The starting design is an antibody Fv that sits across the helices of a DUF3144 domain-containing protein from Chitinophaga, meeting a largely acidic surface with several basic side chains.

Target: MDETKYPRQYENPGNLLYDIKSLITELPLKFREIISHECAWSFATFYRKMRTSSNDKNTFSNLSNAEINMVFTVMDGIMDDFVREYEEYKTDTQKNILEMD

Starting design: VH: QVQLQQSGAELVKPGASVKLSCTPSGFIFTSNSTQWVKQRPEQGLEWIGRIKVLRGYAKYDPKFQGKATITADTSSNTAYLQLSSLTSEDTAVYYCASEIYGEAGGLALGYWGQGTTVTVSS VL: DIEMTQSPSSLGVSVGEKVTMSCKSSQNLLDSRTGKTYLAWYQQKPGQSPKLLIYWASTRASGVPDRFTGTGSGTDFTLTISSVKAEDLAVYYCQQSYSPVYTFGAGTKLELK

In silico complex, binder last:
């Protein structure tokens, strides 16, 4: 498994499990970075806002309406990017199997 | 203000290789890709390829397979473009670029470096 | 491999005129899963790096003046400048990001008559 040293070429199959796991593992990093930047939060603030008290009747009590909308807007973009990246990887993998390019 | 800082101009001989660098200054997402674009004198823009630094995953335009090699150093968040077997056709300005997030939702290149001029002369 | 064809290659205008330029792709740029059309427009002034103007065919990037309008869908796209200013003298490039391999059009150069 050659997962960390060099970029992979789309024409050469990599380790399927590692590559898929890497795509998924990137999502939490994207979420934290983009939300924090768009809301002008430190990472410490991001994590503090995740510690909503138990029994709180409103799980959004730490967020303004603008911040709530930003979370969904950012998440929509992350999902769009993920779907496109996954489909690109899947298509390249299937092409390599069929054509042995 | 977000800037992509590129290495300085290169004057090189045919047959040599050159390695260009691109480093974000200011805030840019570590999950962004770094993309490379070629522009020959008085010519249009040609997309070379991109790398996702966190995943180490590179994609190339087939025209640049064997000519260009894109790498990254995760510790410095720096991307590199290496050009091999230089000819006069490689004389160009080389830009790095990266996506914007938020409103854009990815893929559009909102951040651009200043460009690095490579001159291949005999 | 998606080819991007821009026309005209150059366009002479006077300040205050309305300008329209065309970009055509060899394939449909709409991704039905995302509902987005992956077409962008860039402006490059002499001696400068490209600057993003429009993405998703019709969405202006932050800070881009309202006089710039992107329209079109599928394979046919148009950039319109409603009233040209001297500072708009540049080469304009369209670019697709629908394919994993991005491609630019050859550009339309906007110059004063």
């Amino acid at each position: 498994m050659d997962e960390t040293k060099y970029p992979r070429q789309y024409e050469n199959p990599g380790n399927l499990l590692y590559d898929i796991k890497s795509l998924i593992t990137e999502l939490p990093l994207k979420f934290r970075e983009i939300i924090s930047h768009e809301c002008a939060w430190s990472f410490a603030t991001f994590y503090r806002k995740m510690r909503t008290s138990s029994n709180d009747k409103n799980t959004f009590s730490n967020l303004s309406n603008a911040e709530i909308n930003m979370v969904f807007t950012v998440m929509d973009g992350i999902m769009d990017d993920f779907v496109r990246e996954y489909e690109e990887y899947k298509t390249d993998t299937q092409k390599n199997i069929l054509e042995m390019d | 203000q977000v800037q992509l800082q590129q290495s300085g101009a290169e004057l090189v001989k045919p047959g040599a290789s050159v390695k260009l660098s691109c480093t974000p200054s200011g805030f840019i997402f570590t999950s962004n890709s770094t993309q490379w674009v070629k522009q020959r004198p008085e010519q249009g823009l040609e997309w070379i390829g991109r790398i996702k630094v966190l995943r180490g995953y590179a994609k190339y335009d087939p025209k640049f397979q064997g000519k260009a090699t894109i790498t990254a150093d995760t510790s410095s968040n720096t991307a590199y473009l290496q050009l091999s077997s230089l000819t006069s056709e490689d004389t160009a300005v080389y830009y790095c670029a990266s996506e914007i997030y938020g409103e854009a939702g990815g893929l559009a290149l909102g951040y651009w470096g200043q460009g690095t001029t490579v001159t291949v002369s005999s | 491999d998606i080819e991007m064809t821009q026309s005209p290659s150059s366009l002479g205008v006077s300040v205050g005129e309305k300008v329209t330029m065309s970009c055509k792709s060899s394939q449909n740029l709409l991704d039905s899963r995302t509902g987005k059309t992956y077409l962008a427009w860039y402006q490059q002034k002499p001696g400068q790096s490209p600057k993003l103007l429009i993405y998703w065919a019709s969405t202006r990037a932050s800070g881009v003046p309202d006089r710039f309008t992107g329209t079109g869908s599928g394979t046919d796209f148009t950039l319109t400048i409603s009233s040209v200013k001297a500072e708009d003298l540049a080469v304009y490039y369209c670019q697709q990001s629908y394919s994993p391999v991005y491609t630019f059009g050859a550009g339309t150069k906007l110059e004063l008559k």

Every structure and outcome here comes from computation, not measurement. Numbering runs sequentially along each chain, and residues without a heavy-chain or light-chain label are the target's. Each round mutates the template, the best design so far.

Q: Heavy-chain Gly106 grazes Asp81, while light-chain Tyr38 and Ser97 contact Arg84. Is heavy-chain G106I with light-chain Y38I/S97G predicted to be neutral for binding?

A: Yes, about neutral, and the template stays. None of the replacements holds a steady contact, and light-chain Lys36 loses its Asp80 salt bridge, so these interactions seem dispensable here.

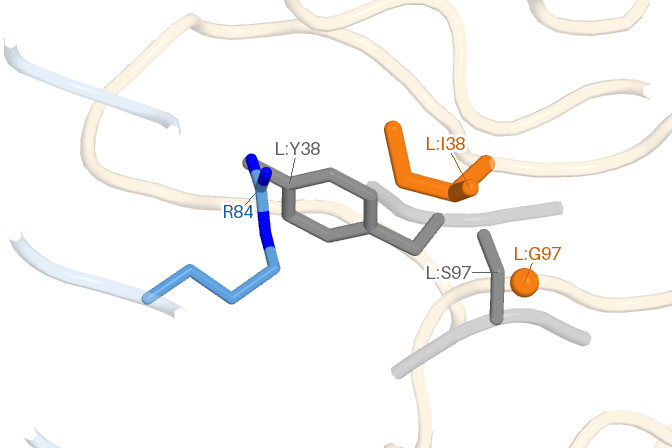
Light-chain Y38I/S97G beside Arg84, with old side chains gray, new ones orange and target residues blue. These views use one predicted model apiece and draw its polar contacts as dashes; a bond that most other predictions lack is treated as absent in the text.

Q: Heavy-chain Leu54 brushes Glu26 and Leu29; heavy-chain Leu107 and light-chain Tyr38 lean on Arg84. Does heavy-chain L54R/G106L/L107G with light-chain Y38M leave predicted binding up, down or flat?

A: Down. The arginine only skims Arg8, and the binder shifts. The new leucine meets Asp80, Asp81 and Arg84, but apparently cannot offset the packing lost elsewhere.

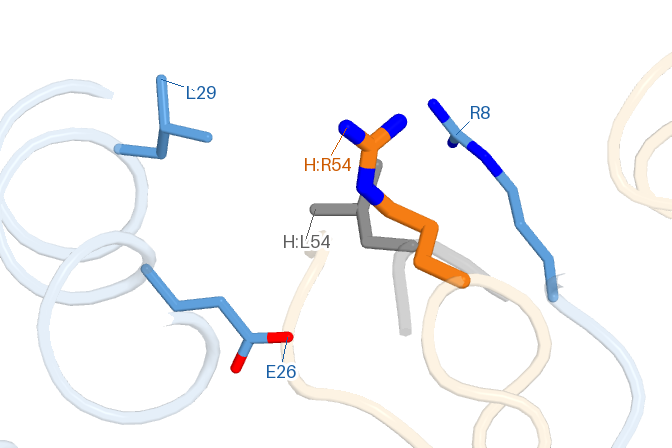
Heavy-chain L54R near Arg8, Glu26 and Leu29.

Q: Heavy-chain Lys59 pairs with Asp92, heavy-chain Tyr101 touches Ile34, and light-chain Thr34 and Lys36 meet Asp80. Should heavy-chain K59Y/Y101T with light-chain T34D/K36H be expected to make the binder stickier?

A: No, far less sticky in the model, with no reliable placement. Removing two lysines and adding an acid plausibly repels this acidic surface.

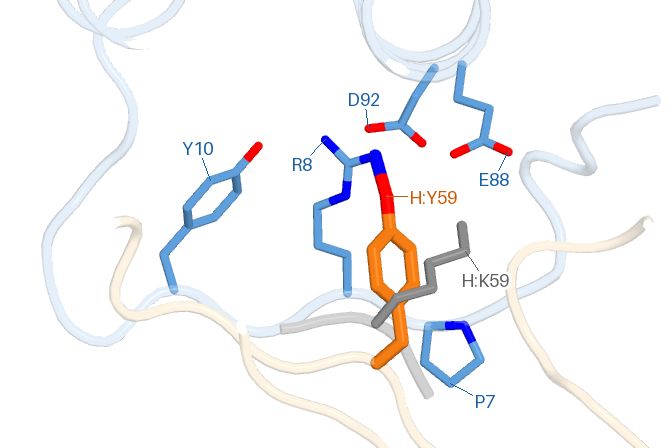
Heavy-chain K59Y near Tyr10, Glu88 and Asp92.

Q: Heavy-chain Phe29 covers Glu33, Ile34 and His37, heavy-chain Arg50 pairs with Glu88, and light-chain Asp31 with Arg84. Is heavy-chain F29E/R50M with light-chain D31F predicted to out-bind the template?

A: No, it falls short. The glutamate keeps only Ile34 and both salt bridges go, probably outweighing the new phenylalanine's packing against Val83, Arg84 and Glu87.

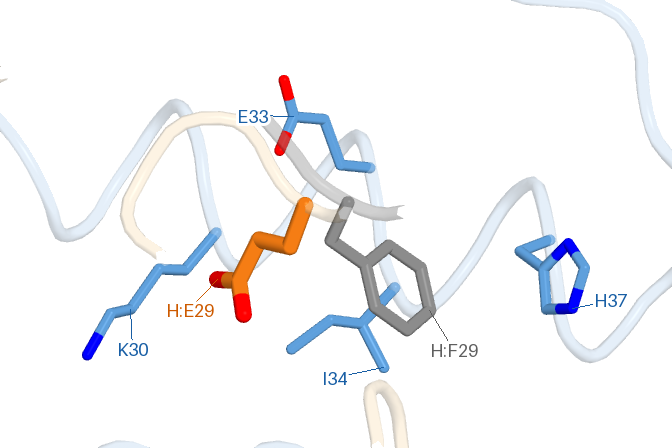
Heavy-chain F29E near Glu33, Ile34 and His37.

Q: Heavy-chain Arg55 pairs with Glu26, heavy-chain Gly56 bonds to Arg8's backbone, and heavy-chain Gly105 lacks a steady partner. Is R55Y/G56S/G105T neutral for modelled binding?

A: No, it is detrimental. Tyrosine rests against Ser22 and Glu26, and threonine hydrogen-bonds to Asp81, but the binder moves. The lost salt bridge and backbone bond may be responsible.

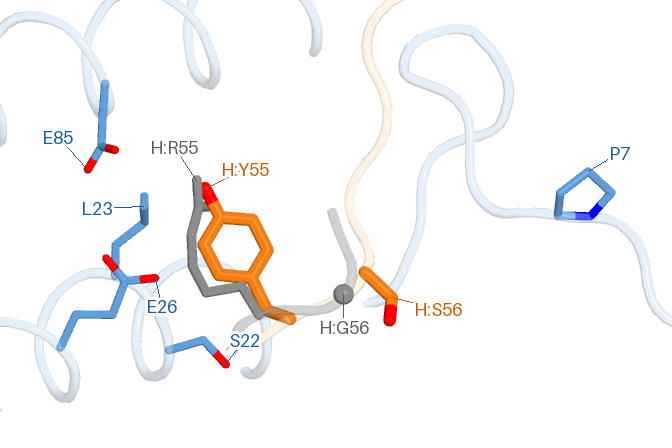
Heavy-chain R55Y/G56S near Ser22, Leu23 and Glu26.

Q: Heavy-chain Thr30 hydrogen-bonds to Glu33 and heavy-chain Gly56 to Arg8; light-chain Thr34 touches Asp80 and Arg84. Up, down or flat: where does heavy-chain T30V/G56N with light-chain T34D send predicted binding?

A: Far down, and no dependable pose emerges. Valine lacks the hydroxyl that bonded Glu33, and the aspartate may repel Asp80.

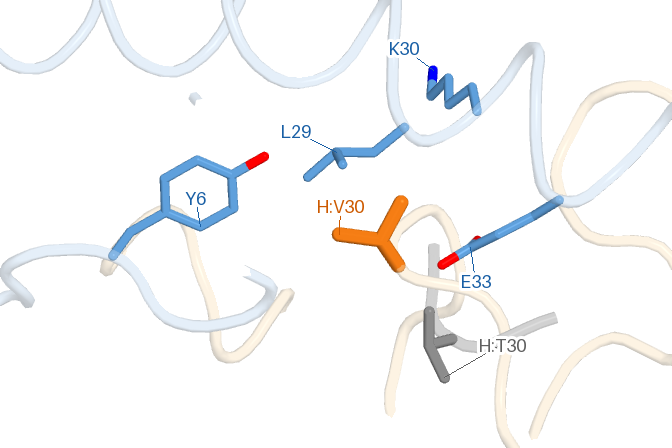
Heavy-chain T30V near Leu29, Lys30 and Glu33.

Q: Heavy-chain T30K/K59M replaces partners of Glu33 and Asp92. Does it make the modelled binder stickier?

A: No, less sticky. Lysine keeps the backbone bond to Glu33 but not the side-chain one, and methionine merely brushes Glu88. Salt bridges to Asp92 and Glu88 disappear, a likely cost.

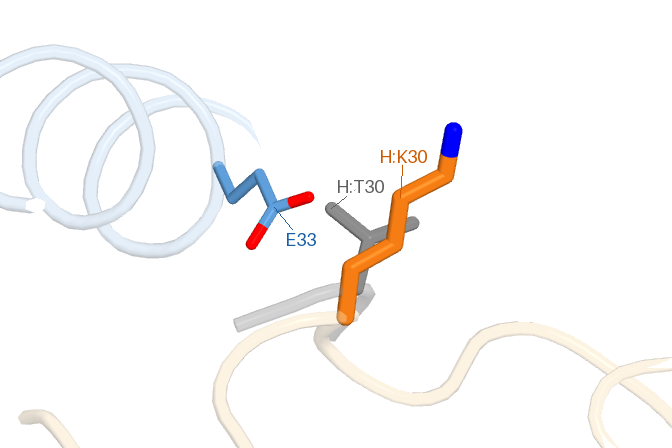
Heavy-chain T30K beside Glu33.

Q: Heavy-chain Ser31 rests on Lys30, and light-chain Thr34 on Asp80 and Arg84. Can heavy-chain S31T with light-chain T34S out-bind the template in the prediction?

A: Yes, and it becomes the template. Threonine keeps Lys30 and serine keeps Asp80, while light-chain Asp31 loses its salt bridge. The contacts do not explain the gain.

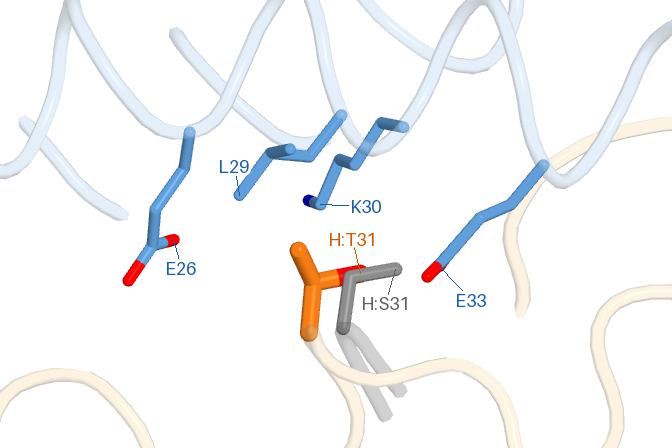
Heavy-chain S31T near Glu26, Leu29 and Lys30.

Q: Heavy-chain Arg55 pairs with Glu26, heavy-chain Glu103 skims Glu38 and Met70, and heavy-chain Leu107 and light-chain Tyr38 adjoin Arg84. Is heavy-chain R55L/E103T/L107D with light-chain Y38N neutral for computed binding?

A: No, it hurts. The aspartate gains a salt bridge to Arg84, but threonine and asparagine make only glancing contacts. Leucine lies against Glu26 with no polar group to offer, which may contribute.

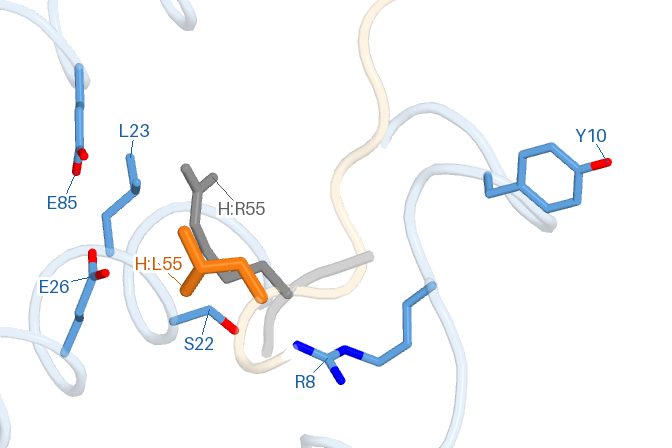
Heavy-chain R55L near Ser22, Leu23 and Glu26.

Q: Heavy-chain Arg50 pairs with Glu88, and light-chain Arg33 with Glu87. Is predicted binding up, down or flat after heavy-chain R50Q with light-chain R33H?

A: Down. Glutamine finds no steady partner, and histidine keeps only Val83. Although heavy-chain Lys59 picks up Glu88, losing positive charge probably hurts.

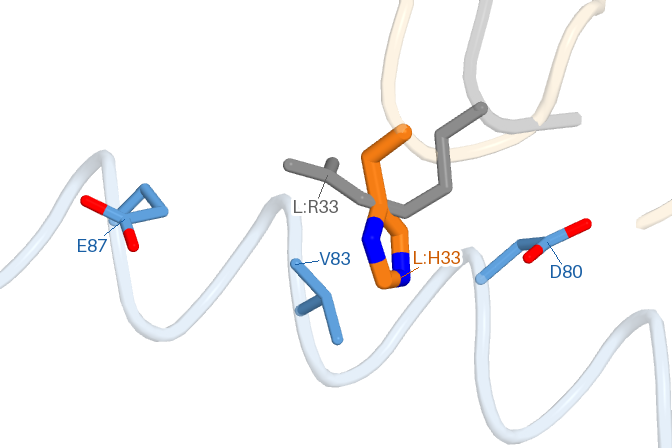
Light-chain R33H near Asp80, Val83 and Glu87.

Q: Heavy-chain Leu54 touches Glu26, heavy-chain Glu103 skims Glu38 and Met70, and heavy-chain Gly106 grazes Asp81. Is L54F/E103P/G106L predicted to make the binder stickier?

A: Yes, stickier, and all three carry forward. Phenylalanine spreads over Thr4, Glu26 and Leu29, proline settles against Glu38 and Met70, and leucine makes a backbone hydrogen bond to Asp81. Fuller packing and removing an acid near Glu38 may both help, though no mutation is isolated.

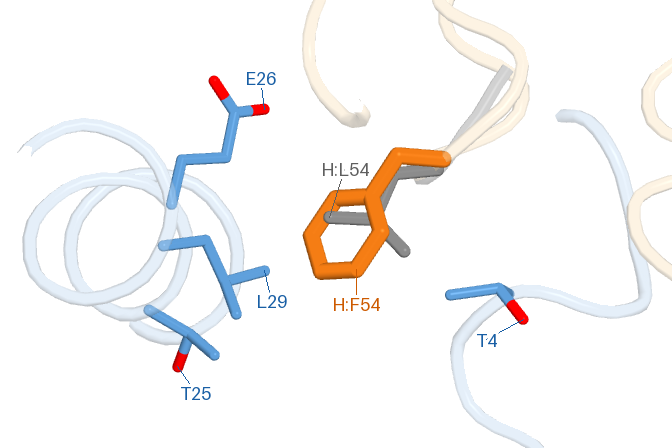
Heavy-chain L54F near Thr4, Glu26 and Leu29.

Q: Heavy-chain Thr31 touches Glu26 and Lys30, and heavy-chain Lys52 bridges Glu26 and Glu85; light-chain Arg33 meets Val83, and light-chain Lys36 pairs with Asp80. Is heavy-chain T31V/K52S with light-chain R33V/K36H expected to out-bind the template?

A: No, it falls short. The valines add packing against Leu29 and Asp80, seemingly too little to replace the lysines' salt bridges.

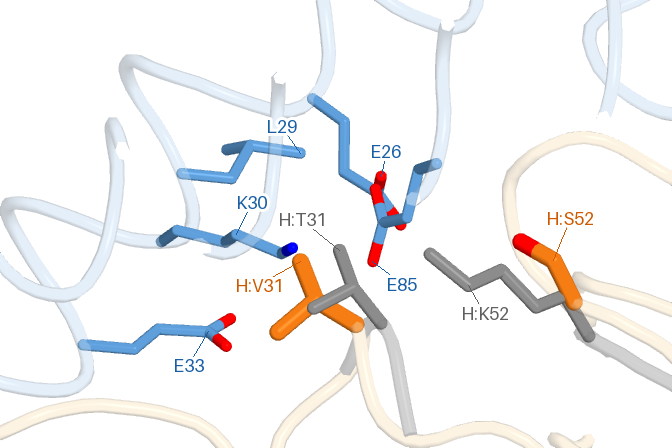
Heavy-chain T31V/K52S near Glu26, Lys30 and Glu85.

Q: Heavy-chain Phe27 grazes Glu33, heavy-chain Gly105 grazes Gly77 and Asp81, and heavy-chain Arg50 and Lys52 hold their salt bridges. Is F27H/R50N/K52H/G105K neutral for predicted binding?

A: No, it is severely detrimental. Heavy-chain His52 hydrogen-bonds to Glu26, but those bridges vanish, as do those to Asp80 and Asp92. The new lysine reaches Asp81 yet sits near Lys30, probably adding repulsion.

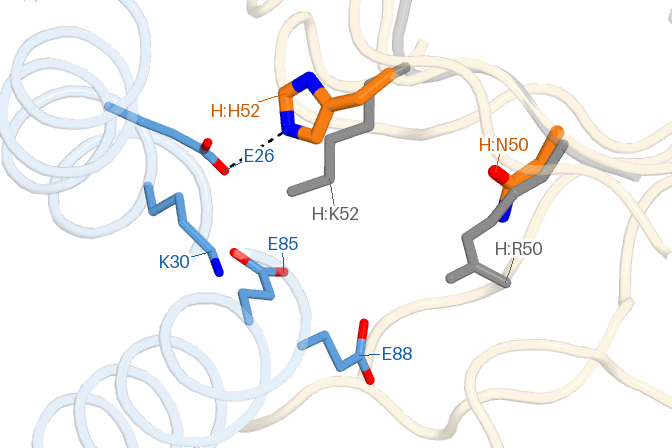
Heavy-chain R50N/K52H near Glu26, Glu85 and Glu88.

Q: Heavy-chain Gly105 and Leu106 adjoin Asp81, light-chain Ser34 touches Asp80, and light-chain Ser97 bonds to Arg84. Up, down or flat: how does heavy-chain G105S/L106P with light-chain S34D/S97D affect modelled binding?

A: Sharply down. Proline touches Asp81 without the backbone bond, and the bond to Arg84 also goes. Light-chain Asp34 scarcely reaches Asp80, again suggesting repulsion.

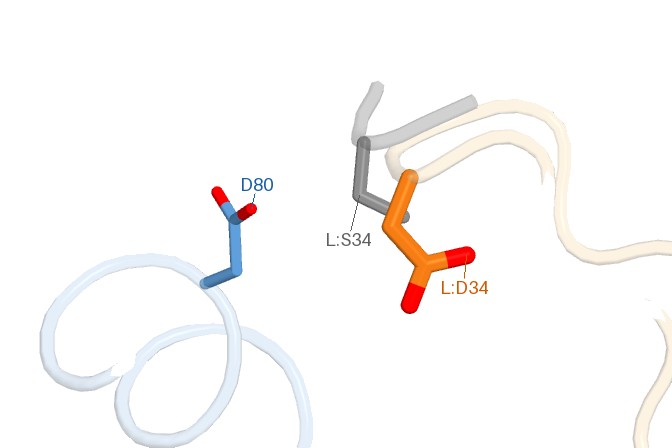
Light-chain S34D beside Asp80.

Q: Heavy-chain Lys52 and Arg55 both pair with Glu26, heavy-chain Ala58 brushes the loop around Gln9, and heavy-chain Tyr101 contacts Lys30 and Ile34. Does K52R/R55N/A58T/Y101Q make the modelled binder stickier?

A: Yes, and it is the new template. Arginine pairs with Glu85 without crowding Lys30, asparagine hydrogen-bonds to Glu26, glutamine keeps Ile34, and threonine has no steady contact. Heavy-chain Tyr57 gains Glu88 and Asp92. Eased repulsion near Lys30 may be part of the benefit.

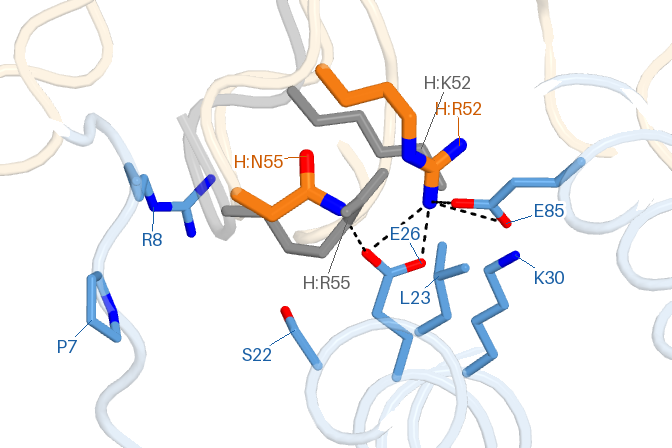
Heavy-chain K52R/R55N near Glu26, Lys30 and Glu85.

Q: Heavy-chain Ala104 skims Thr73 and Gly77, and light-chain Ser97 makes a backbone bond to Arg84. Is heavy-chain A104T with light-chain S97H predicted to out-bind the template?

A: No, it falls short. Both keep their contacts, but heavy-chain Tyr57 and Leu106 lose packing, perhaps because added bulk disturbs neighbouring loops.

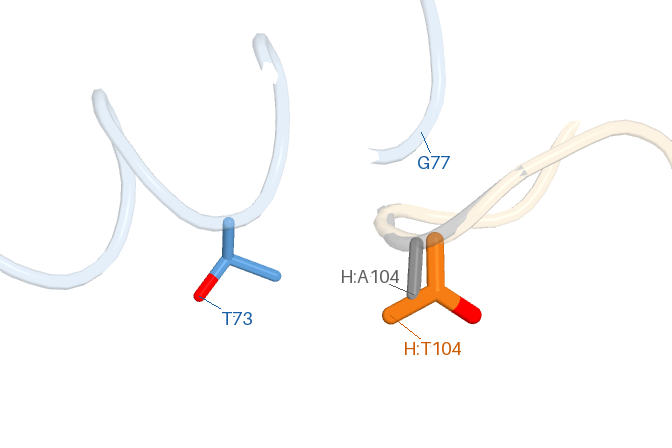
Heavy-chain A104T near Thr73 and Gly77.

The best design carries heavy-chain S31T/K52R/L54F/R55N/A58T/Y101Q/E103P/G106L and light-chain T34S. It is predicted to bind far better than the start, with a confidently modelled interface.

Final design: VH: QVQLQQSGAELVKPGASVKLSCTPSGFIFTTNSTQWVKQRPEQGLEWIGRIRVFNGYTKYDPKFQGKATITADTSSNTAYLQLSSLTSEDTAVYYCASEIQGPAGLLALGYWGQGTTVTVSS VL: DIEMTQSPSSLGVSVGEKVTMSCKSSQNLLDSRSGKTYLAWYQQKPGQSPKLLIYWASTRASGVPDRFTGTGSGTDFTLTISSVKAEDLAVYYCQQSYSPVYTFGAGTKLELK

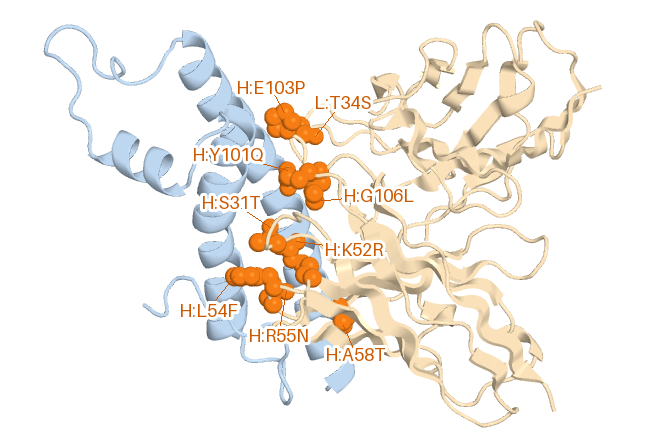
The final complex, with the target pale blue, the binder pale orange and mutated side chains as orange spheres.

The predictions favor basic side chains at heavy-chain 50, 52 and 59, facing Glu88, Glu85 and Asp92. They favor aromatics at heavy-chain 29, 54 and 57, over Ile34, Leu29 and Tyr89, and hydrogen-bonding residues at heavy-chain 30 and 55 for Glu33 and Glu26. Heavy-chain Pro103 and Leu106 add packing, while light-chain Ser34 and Lys36 meet Asp80.

Because mutations came in groups, the warnings are inferences: avoid stripping those basic anchors, placing aspartate at light-chain 34, or crowding the target's Lys30 with positive charge.